# Reading a Mixed Surface: Binder Design Against Streptococcal MreC

Some target sites are all grease, others all charge. This one is both. The target is MreC, a cell shape-determining protein from Streptococcus, and the site offers greasy strand residues (L13, I15, V148, L151, V152) interleaved with a lysine (K21), three acids (D16, D145, E150) and a histidine (H147). A binder has to bury the first group without stranding the second.

The starting binder is an 86-residue minibinder that lays strands 2, 3 and 4 and its second helix across this surface. Each candidate below is built on the current lead, which changes only when a candidate beats it. All of it, structures and outcomes alike, is computed; nobody has measured binding here, and whether any of these designs really binds is unknown.

Target sequence: MITRSPVFWKQELTIDAGSSKGASENMLAIANGGLIGSVSKVEDHSTTINLLTNTENSDKISVKILHGSTEIYGIIVGYDKETELLKISQLNSNNDISAGDRVTTGGLGNFNVKDIPVGEVVATTHSSDYLTREVTVKLSADTKDLHVVELVGN

Starting binder sequence: MKEEILKILDEIEKAEEDKEVKLGDFEVSLKPIEGGEKRKYKLRAVLPIPPDDLLRIIVYTNKPFTDEEFKKAIEEFKELVRKYLQ

Predicted structure:
Amino acid sequence: MITRSPVFWKQELTIDAGSSKGASENMLAIANGGLIGSVSKVEDHSTTINLLTNTENSDKISVKILHGSTEIYGIIVGYDKETELLKISQLNSNNDISAGDRVTTGGLGNFNVKDIPVGEVVATTHSSDYLTREVTVKLSADTKDLHVVELVGN
Amino acid sequence: MKEEILKILDEIEKAEEDKEVKLGDFEVSLKPIEGGEKRKYKLRAVLPIPPDDLLRIIVYTNKPFTDEEFKKAIEEFKELVRKYLQ
């Protein structure tokens, strides 16, 4: 049983497999070849997934941006519904980032699975109050037509 | 057990009646859909697989499908079985 909220600011997915099947709160959700979200709630027989497209995103999923042979780490900090782009911030270096650079999960922190495809860089920007970089990313996975969901973690 | 699970999924794809199969931790069921949706039966399949110190839970969604979507979802699940089971 998969249920999606019709309210645009609350993008959740509920699956009918829970802790009795090994689901846990540190797991990431994969569908359509890429990351679609993270586990937010686990019950005995159901699991709730907070989708990347949820604008109330409180999950801090680490990512890795690949520029040539260089890896730059950051954190998913939000999603813009109008542009349909993921926002990444808290970058660990000022090394170059270009449009088209691949983004994968970084495997740091609570969500410790690395190398799940996330998307491709669209642009970098700077905050107006402090010249820190933000990165926008187009997601690899379609979150709208979901048939099979994989939970991954330990 | 990989070949057995793939065989069960082939049988589920062709089933025209309620069906439930459990093989170890693998579960699959084909159950009637209330409300008369396009597909008479919903499919549920769950296979928890812990490869390489990671636990993987493969869950098939049970929303109503067209026949084309149902076949696609079975094939997607088969691909995950082939990828993660020995």
């Amino acid at each position: 049983m998969i249920t999606r909220s019709p309210v645009f600011w609350k993008q959740e997915l509920t699956i009918d497999a829970g802790s009795s099947k090994g689901a846990s709160e540190n797991m990431l959700a994969i569908a359509n070849g890429g990351l679609i979200g993270s586990v937010s709630k686990v019950e005995d027989h159901s699991t709730t997934i907070n989708l990347l497209t949820n604008t109330e995103n409180s999950d801090k999923i680490s990512v890795k941006i690949l520029h040539g042979s260089t890896e730059i780490y950051g954190i998913i900090v939000g999603y813009d519904k109008e542009t349909e782009l993921l926002k990444i911030s808290q970058l660990n270096s000022n090394n170059d980032i270009s449009a088209g650079d691949r983004v994968t999960t970084g495997g740091l922190g609570n969500f410790n699975v690395k190398d799940i495809p996330v998307g491709e860089v669209v642009a970098t920007t700077h905050s107006s109050d402090y010249l820190t970089r933000e990165v926008t990313v187009k997601l690899s996975a379609d979150t709208k037509d979901l048939h099979v969901v994989e939970l991954v973690g330990n | 057990m990989k070949e057995e699970i793939l065989k069960i999924l082939d049988e589920i794809e062709k089933a025209e009646e309620d069906k439930e199969v459990k093989l170890g931790d693998f579960e699959v069921s084909l159950k009637p859909i209330e409300g008369g949706e396009k597909r008479k039966y919903k499919l549920r399949a769950v296979l928890p697989i812990p490869p390489d110190d990671l636990l993987r839970i493969i869950v098939y969604t049970n929303k109503p499908f067209t026949d084309e979507e149902f076949k696609k979802a079975i094939e997607e699940f088969k691909e995950l079985v082939r990828k993660y089971l020995q």

## 1. L54S, in the loop before strand 4

Does the L54S variant enhance binding of the binder to the target? No, it is predicted to reduce it, and the current lead stays. L54 lies lightly against the target's V152 and G153. Serine is smaller and polar, so it probably offers less to a greasy neighbor like V152. The model finds no dependable position for S54, so its new contacts can't be read.

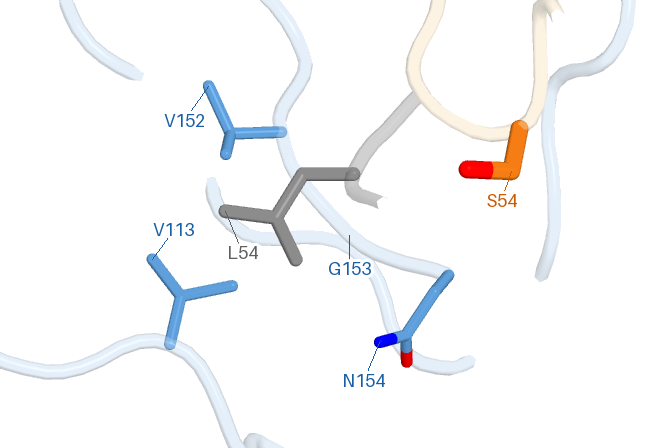
L54S modeled on the earlier design's pose, with the old side chain gray, the new one orange and target residues V113, V152, G153 and N154 blue. Dashes in these pictures mark polar contacts in a single prediction; the text follows the consensus of the predictions, so the two can differ.

## 2. E27P/E69V, on strand 2 and helix 2

Does the E27P/E69V candidate gain or lose affinity relative to the current lead? It is predicted to lose affinity, so the lead is unchanged. E27 forms a salt bridge with the target's K21, and proline has no charge with which to replace it. E69 rests on H147 but also sits near D145, a fellow acid, so valine removes a likely repulsion. The loss of the salt bridge may outweigh that relief, though the pair can't be separated and neither new residue is placed reliably.

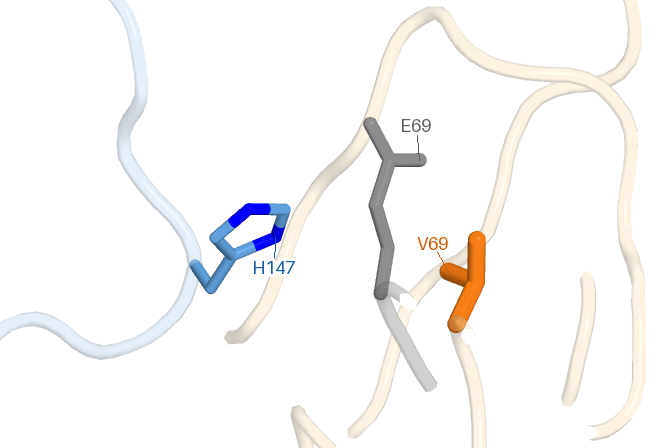
E69V modeled on the earlier design's pose, beside target residue H147.

## 3. F65T/Y84D, at both ends of the helix 2 region

Is the F65T/Y84D variant predicted to strengthen or weaken binding? To weaken it; the lead holds. F65, in the loop before helix 2, packs against the target's H147, while Y84, near the helix's far end, just grazes E150. Threonine is smaller and lacks the aromatic ring, and aspartate brings a negative charge toward a glutamate. Either could hurt, but the new contacts are too uncertain to say which does.

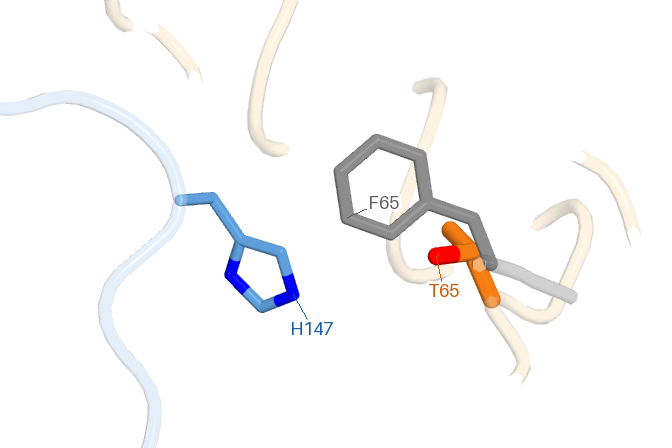
F65T, with target residue H147.

## 4. E27V/N62M, on strand 2 and the loop after strand 4

What happens to binding in the E27V/N62M variant? It likely goes down, and the lead survives again. E27 is the salt-bridge partner of the target's K21, and the side chain of N62 hydrogen-bonds to the backbone of I2. Valine can't pair with a lysine's charge, and methionine is a poor stand-in for asparagine's polar group. Both swaps trade polarity for grease, a plausible reason for the drop, but neither new side chain has a trustworthy position.

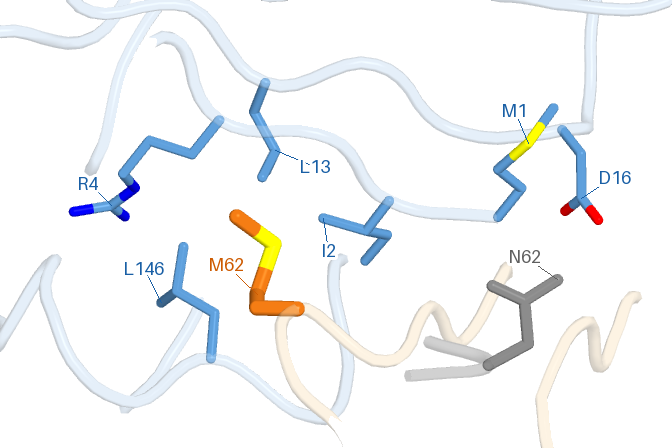
N62M modeled on the earlier design's pose, near target residues M1, I2, R4, L13, D16 and L146.

## 5. Y60S/A73S, on strand 4 and helix 2

Does Y60S/A73S reduce the binder's affinity for the target? No, it is predicted to raise it by a large margin, and this candidate becomes the current lead. Y60 only brushed the target's H147; S60 lightly touches I15, H147 and V148. A73 packed on H147, and S73 now hydrogen-bonds to it, a sensible match for a polar histidine. Nearby, T61 gains packing on L13 and a hydrogen bond to the backbone of L146, while R44 loses its salt bridge with D16 and F65 its packing on H147. How the two serines share the gain is unknown.

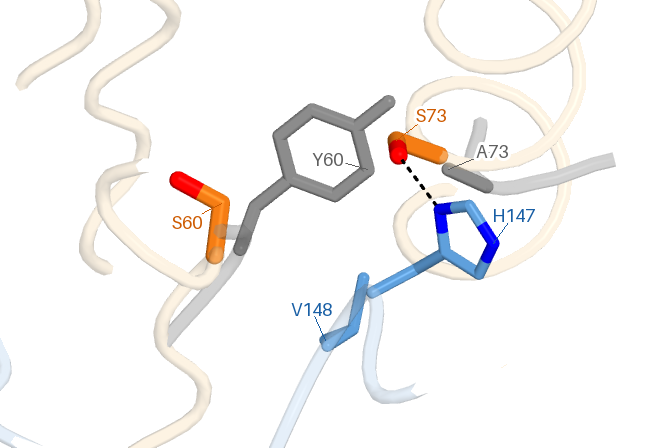
Y60S and A73S, facing target residues H147 and V148.

## 6. V59A, in the middle of strand 4

Does the V59A variant enhance binding? No, the prediction is a large reduction, so the two-serine lead remains. V59 packs its side chain on the target's I15 and V149, and its backbone hydrogen-bonds with V149's. Alanine is still greasy but smaller, and probably fills the space against those two residues poorly. A59 has no dependable modeled position, so the fate of the backbone bond is unclear.

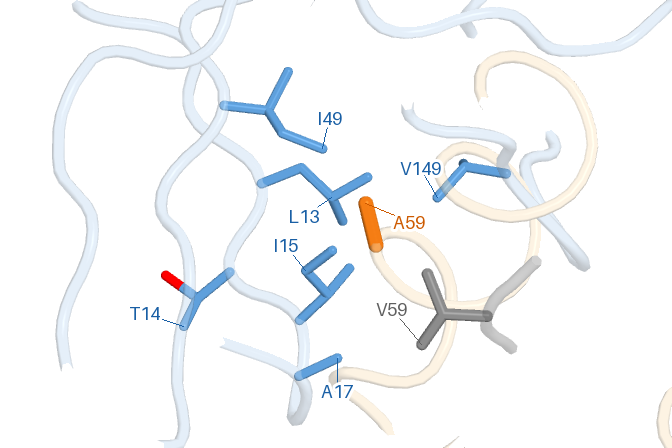
V59A modeled on the earlier design's pose, with target residues L13, T14, I15, A17, I49 and V149.

## 7. V46E/N62D, on strand 3 and the loop after strand 4

Would V46E/N62D gain or lose affinity against the current lead? It is predicted to lose a great deal, and is dropped. V46 packs on the target's A17 and K21; E46 keeps only K21, with no salt bridge modeled. N62 hydrogen-bonds to D16, and D62 loses that contact, plausibly because two acids repel. R44 regains its salt bridge with D16, yet E27 and P48 both come off K21. The two swaps can't be told apart.

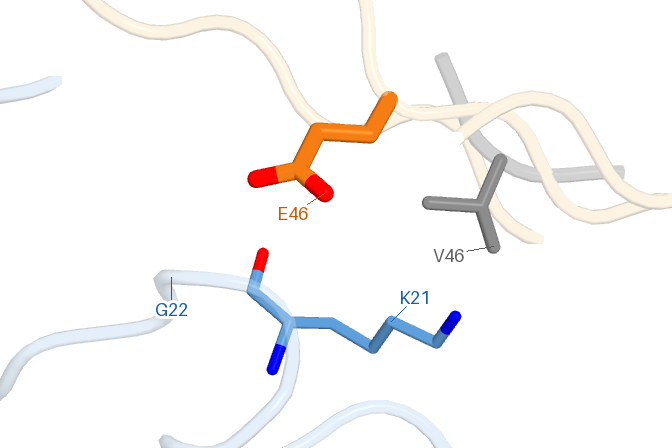
V46E, with the old binder overlaid on the new pose and target residues K21 and G22 shown.

## 8. D53E/L80N, in the loop before strand 4 and on helix 2

Is D53E/L80N predicted to strengthen or weaken binding? To weaken it severely, so the lead stands. L80 packs on the target's V148 and E150. N80 hydrogen-bonds to E150 but no longer covers V148, and the polar contact may not repay the lost greasy one. D53 merely brushed N154, and E53 makes no steady contact. L54 picks up packing on G153 and N154, evidently not enough to compensate.

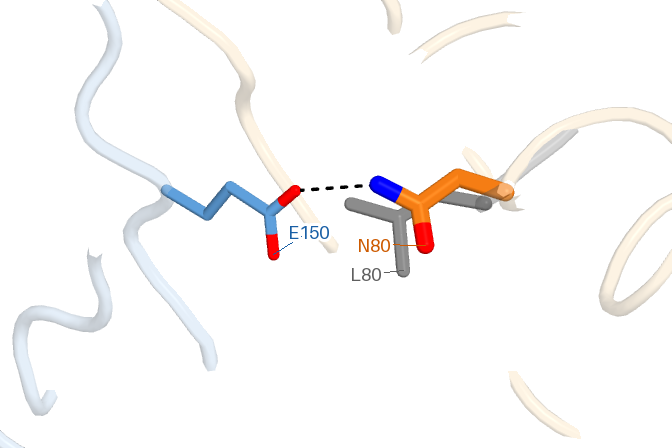
L80N, with the old binder overlaid on the new pose, near target residue E150.

## 9. P48V, on strand 3

What happens to binding in the P48V variant? It likely goes up, and P48V joins the two serines in the current lead. Both residues pack on the target's K21, so the direct contact hardly explains the gain. Elsewhere the ledger is mixed: L54 gains G153 and L55 gains G22, while E27 loses its packing on K21 and I57 its packing on L151. One possibility is that valine, unlike proline, keeps a backbone hydrogen and so sits more easily in a strand.

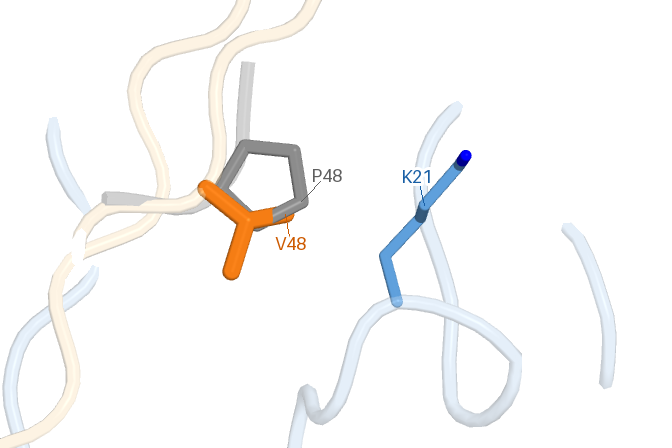
P48V, against target residue K21.

## 10. E69S/S73T, one helical turn apart

Does E69S/S73T reduce the binder's affinity? No, the prediction leaves it about as it was, and the lead is kept. E69 packs on the target's H147 and reaches it with a backbone hydrogen bond; S69 only skims it. S73 hydrogen-bonds to H147, whereas T73 just packs there. Contacts are lost with no predicted cost, and the model doesn't show why.

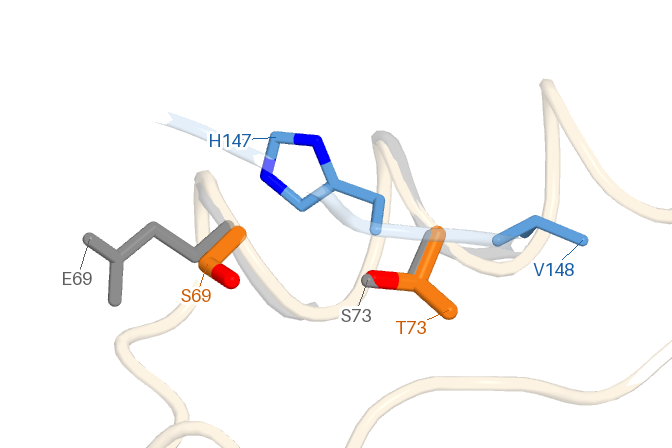
E69S and S73T, with target residues H147 and V148.

## 11. K72M/L80D, along helix 2

Does the K72M/L80D variant enhance binding? No, it is predicted to reduce it sharply, and the lead is unmoved. K72 forms a salt bridge with the target's D145 and packs on H147; M72, uncharged, has no steady contact. L80 packs on V148 and E150, but D80 puts a negative charge close to E150's. A lost attraction and a new repulsion would both be expected to hurt, in proportions this candidate can't reveal.

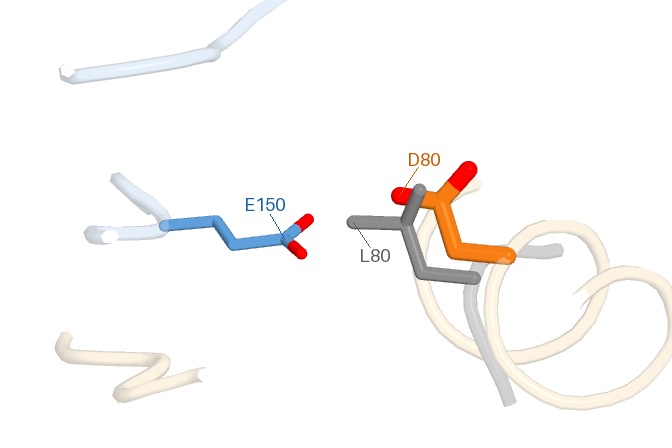
L80D, with the old binder overlaid on the new pose, near target residue E150.

## 12. F77E, at the center of helix 2

Does F77E gain or lose affinity relative to the current lead? A large loss is predicted, and the lead carries on. F77 packs its aromatic ring on the target's V148. Glutamate is charged, a poor partner for a greasy valine, which probably accounts for the drop. The model can't place E77 with confidence.

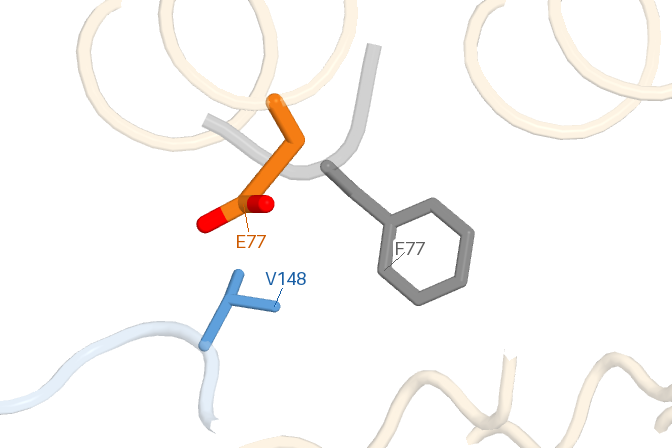
F77E modeled on the earlier design's pose, next to target residue V148.

## 13. I57L, on strand 4

Is I57L predicted to strengthen or weaken binding? Neither; it stays about the same, and I57 is retained. I57 packs on the target's K21, G22, A23 and M27, while L57 packs on K21 and L151. Both keep the backbone hydrogen bond with L151. The two side chains are equally greasy and the same size, which likely makes them interchangeable here.

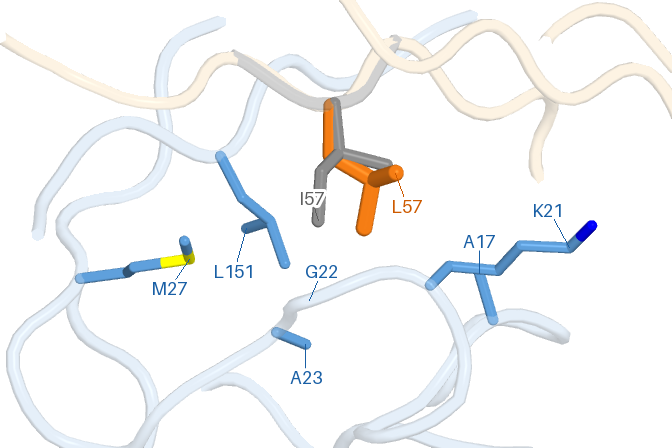
I57L, among target residues A17, K21, G22, A23, M27 and L151.

## 14. E27Q/V48P, on neighboring strands 2 and 3

What happens to binding in the E27Q/V48P variant? It likely goes down, and far, so the lead is untouched. Q27 is nearly E27's size but uncharged, and the salt bridge with the target's K21 shrinks to a light touch. P48, the starting residue restored, makes no steady contact where V48 packed on K21. Since P48V helped on its own, undoing it plausibly explains part of the fall; the share owed to E27Q is open.

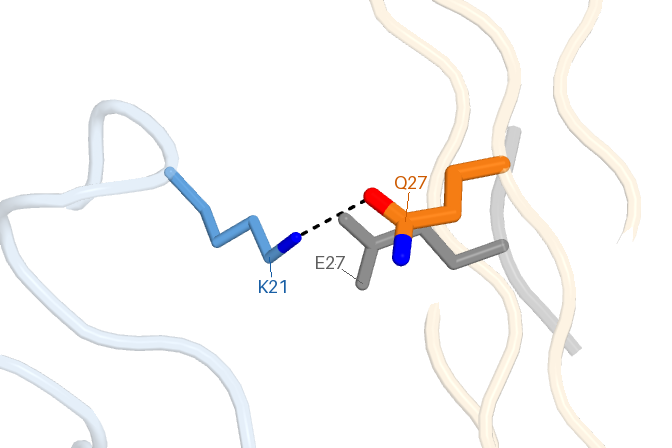
E27Q, with target residue K21.

## 15. V46H/F77Y, on strand 3 and helix 2

Does V46H/F77Y reduce the binder's affinity? Yes, by a wide margin in the prediction, and the lead remains. H46 hydrogen-bonds to the backbone of the target's D16 and packs on that residue, but gives up V46's contact with A17. Y77 still packs on V148, as F77 did. Trading a greasy contact for a polar one may be costly at position 46, though the tyrosine's added hydroxyl could matter too.

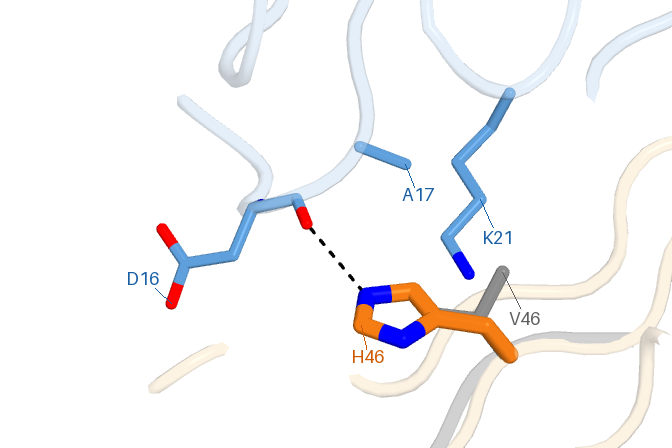
V46H, with target residues D16, A17 and K21.

## 16. P64E/F65R, in the loop before helix 2

Does the P64E/F65R variant enhance binding? Yes, it is predicted to, and it becomes the current lead. Neither P64 nor F65 had a steady contact in the previous lead. R65 now hydrogen-bonds to the backbone of the target's H147, while E64 still touches nothing. The new polar contact makes R65 the likelier contributor, but the swaps weren't tried apart.

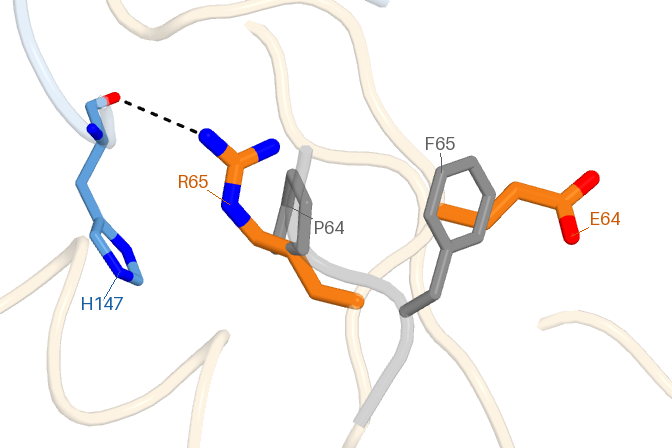
P64E and F65R, near target residue H147.

## 17. R65K, in the same loop

Does R65K gain or lose affinity against the new lead? Neither, according to the prediction, and R65 stays. K65 only skims the target's H147, without arginine's hydrogen bond to its backbone. K63 also loses its salt bridge with D145, while N62 gains a hydrogen bond to the backbone of T14. Lysine keeps the positive charge, which may be what counts most here.

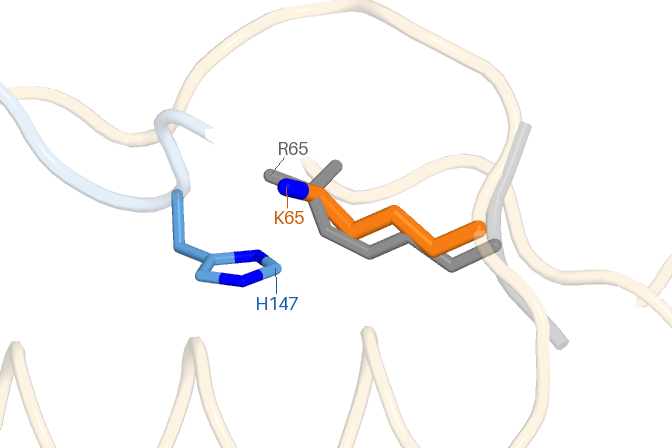
R65K, beside target residue H147.

## 18. L54I/K72G, in the loop before strand 4 and on helix 2

Is L54I/K72G predicted to strengthen or weaken binding? To weaken it greatly, so the lead is kept. L54 now packs on the target's V113, G153 and N154, and K72 pairs with D145 while packing on H147. Isoleucine is as greasy as leucine but shaped differently; glycine has no side chain at all. The missing lysine is the more obvious loss, but the swaps came together and neither is placed reliably.

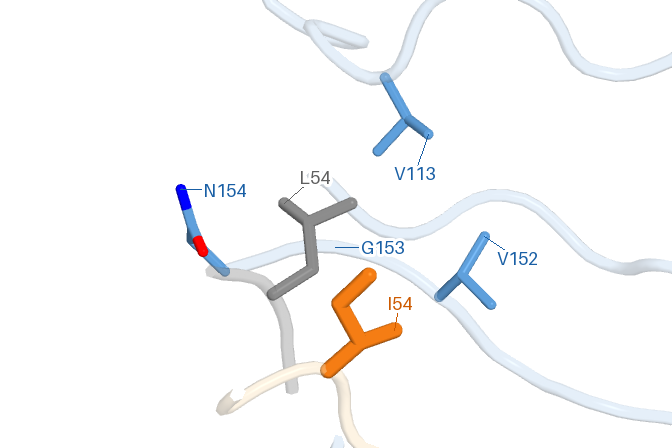
L54I, with target residues V113, V152, G153 and N154.

## Where the design ends up

The overall best is the candidate from the sixteenth round, carrying Y60S, A73S, P48V, P64E and F65R. It is predicted to bind far better than the starting design, through a confidently modeled interface.

Final binder sequence: MKEEILKILDEIEKAEEDKEVKLGDFEVSLKPIEGGEKRKYKLRAVLVIPPDDLLRIIVSTNKERTDEEFKKSIEEFKELVRKYLQ

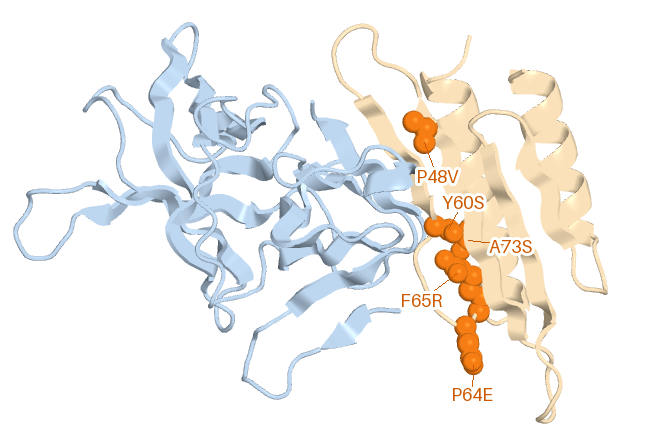
The whole final complex, target pale blue and binder pale orange, with the side chains that differ from the start as orange spheres.

## What this target wants from a binder

The predictions favor a greasy core with charges placed around it. V59 on strand 4 and F77 on helix 2 have the clearest support: shrinking the first or charging the second was costly on its own. Position 57 accepts isoleucine or leucine. Leucine suits position 54, where serine alone did worse. V46 and L80 also look best left greasy, though their polar replacements always came with a second swap. On strand 3, position 48 favors valine over proline.

Around that core, charges should oppose the target's. E27 faces K21, and K72 faces D145; every candidate that replaced either one fell, though always in company. Position 65 does equally well with arginine or lysine. Near H147, small polar side chains fit: serines at 60 and 73 arrived with a large predicted gain, and threonine at 73 was tolerated alongside E69S.

What to avoid follows from the same map: acids facing D16 or E150, polar or charged groups against V148, and trimmed side chains where strand 4 meets I15 and V149. A new hydrogen bond is no guarantee either, since L80N and V46H each gained one in candidates that fell far behind.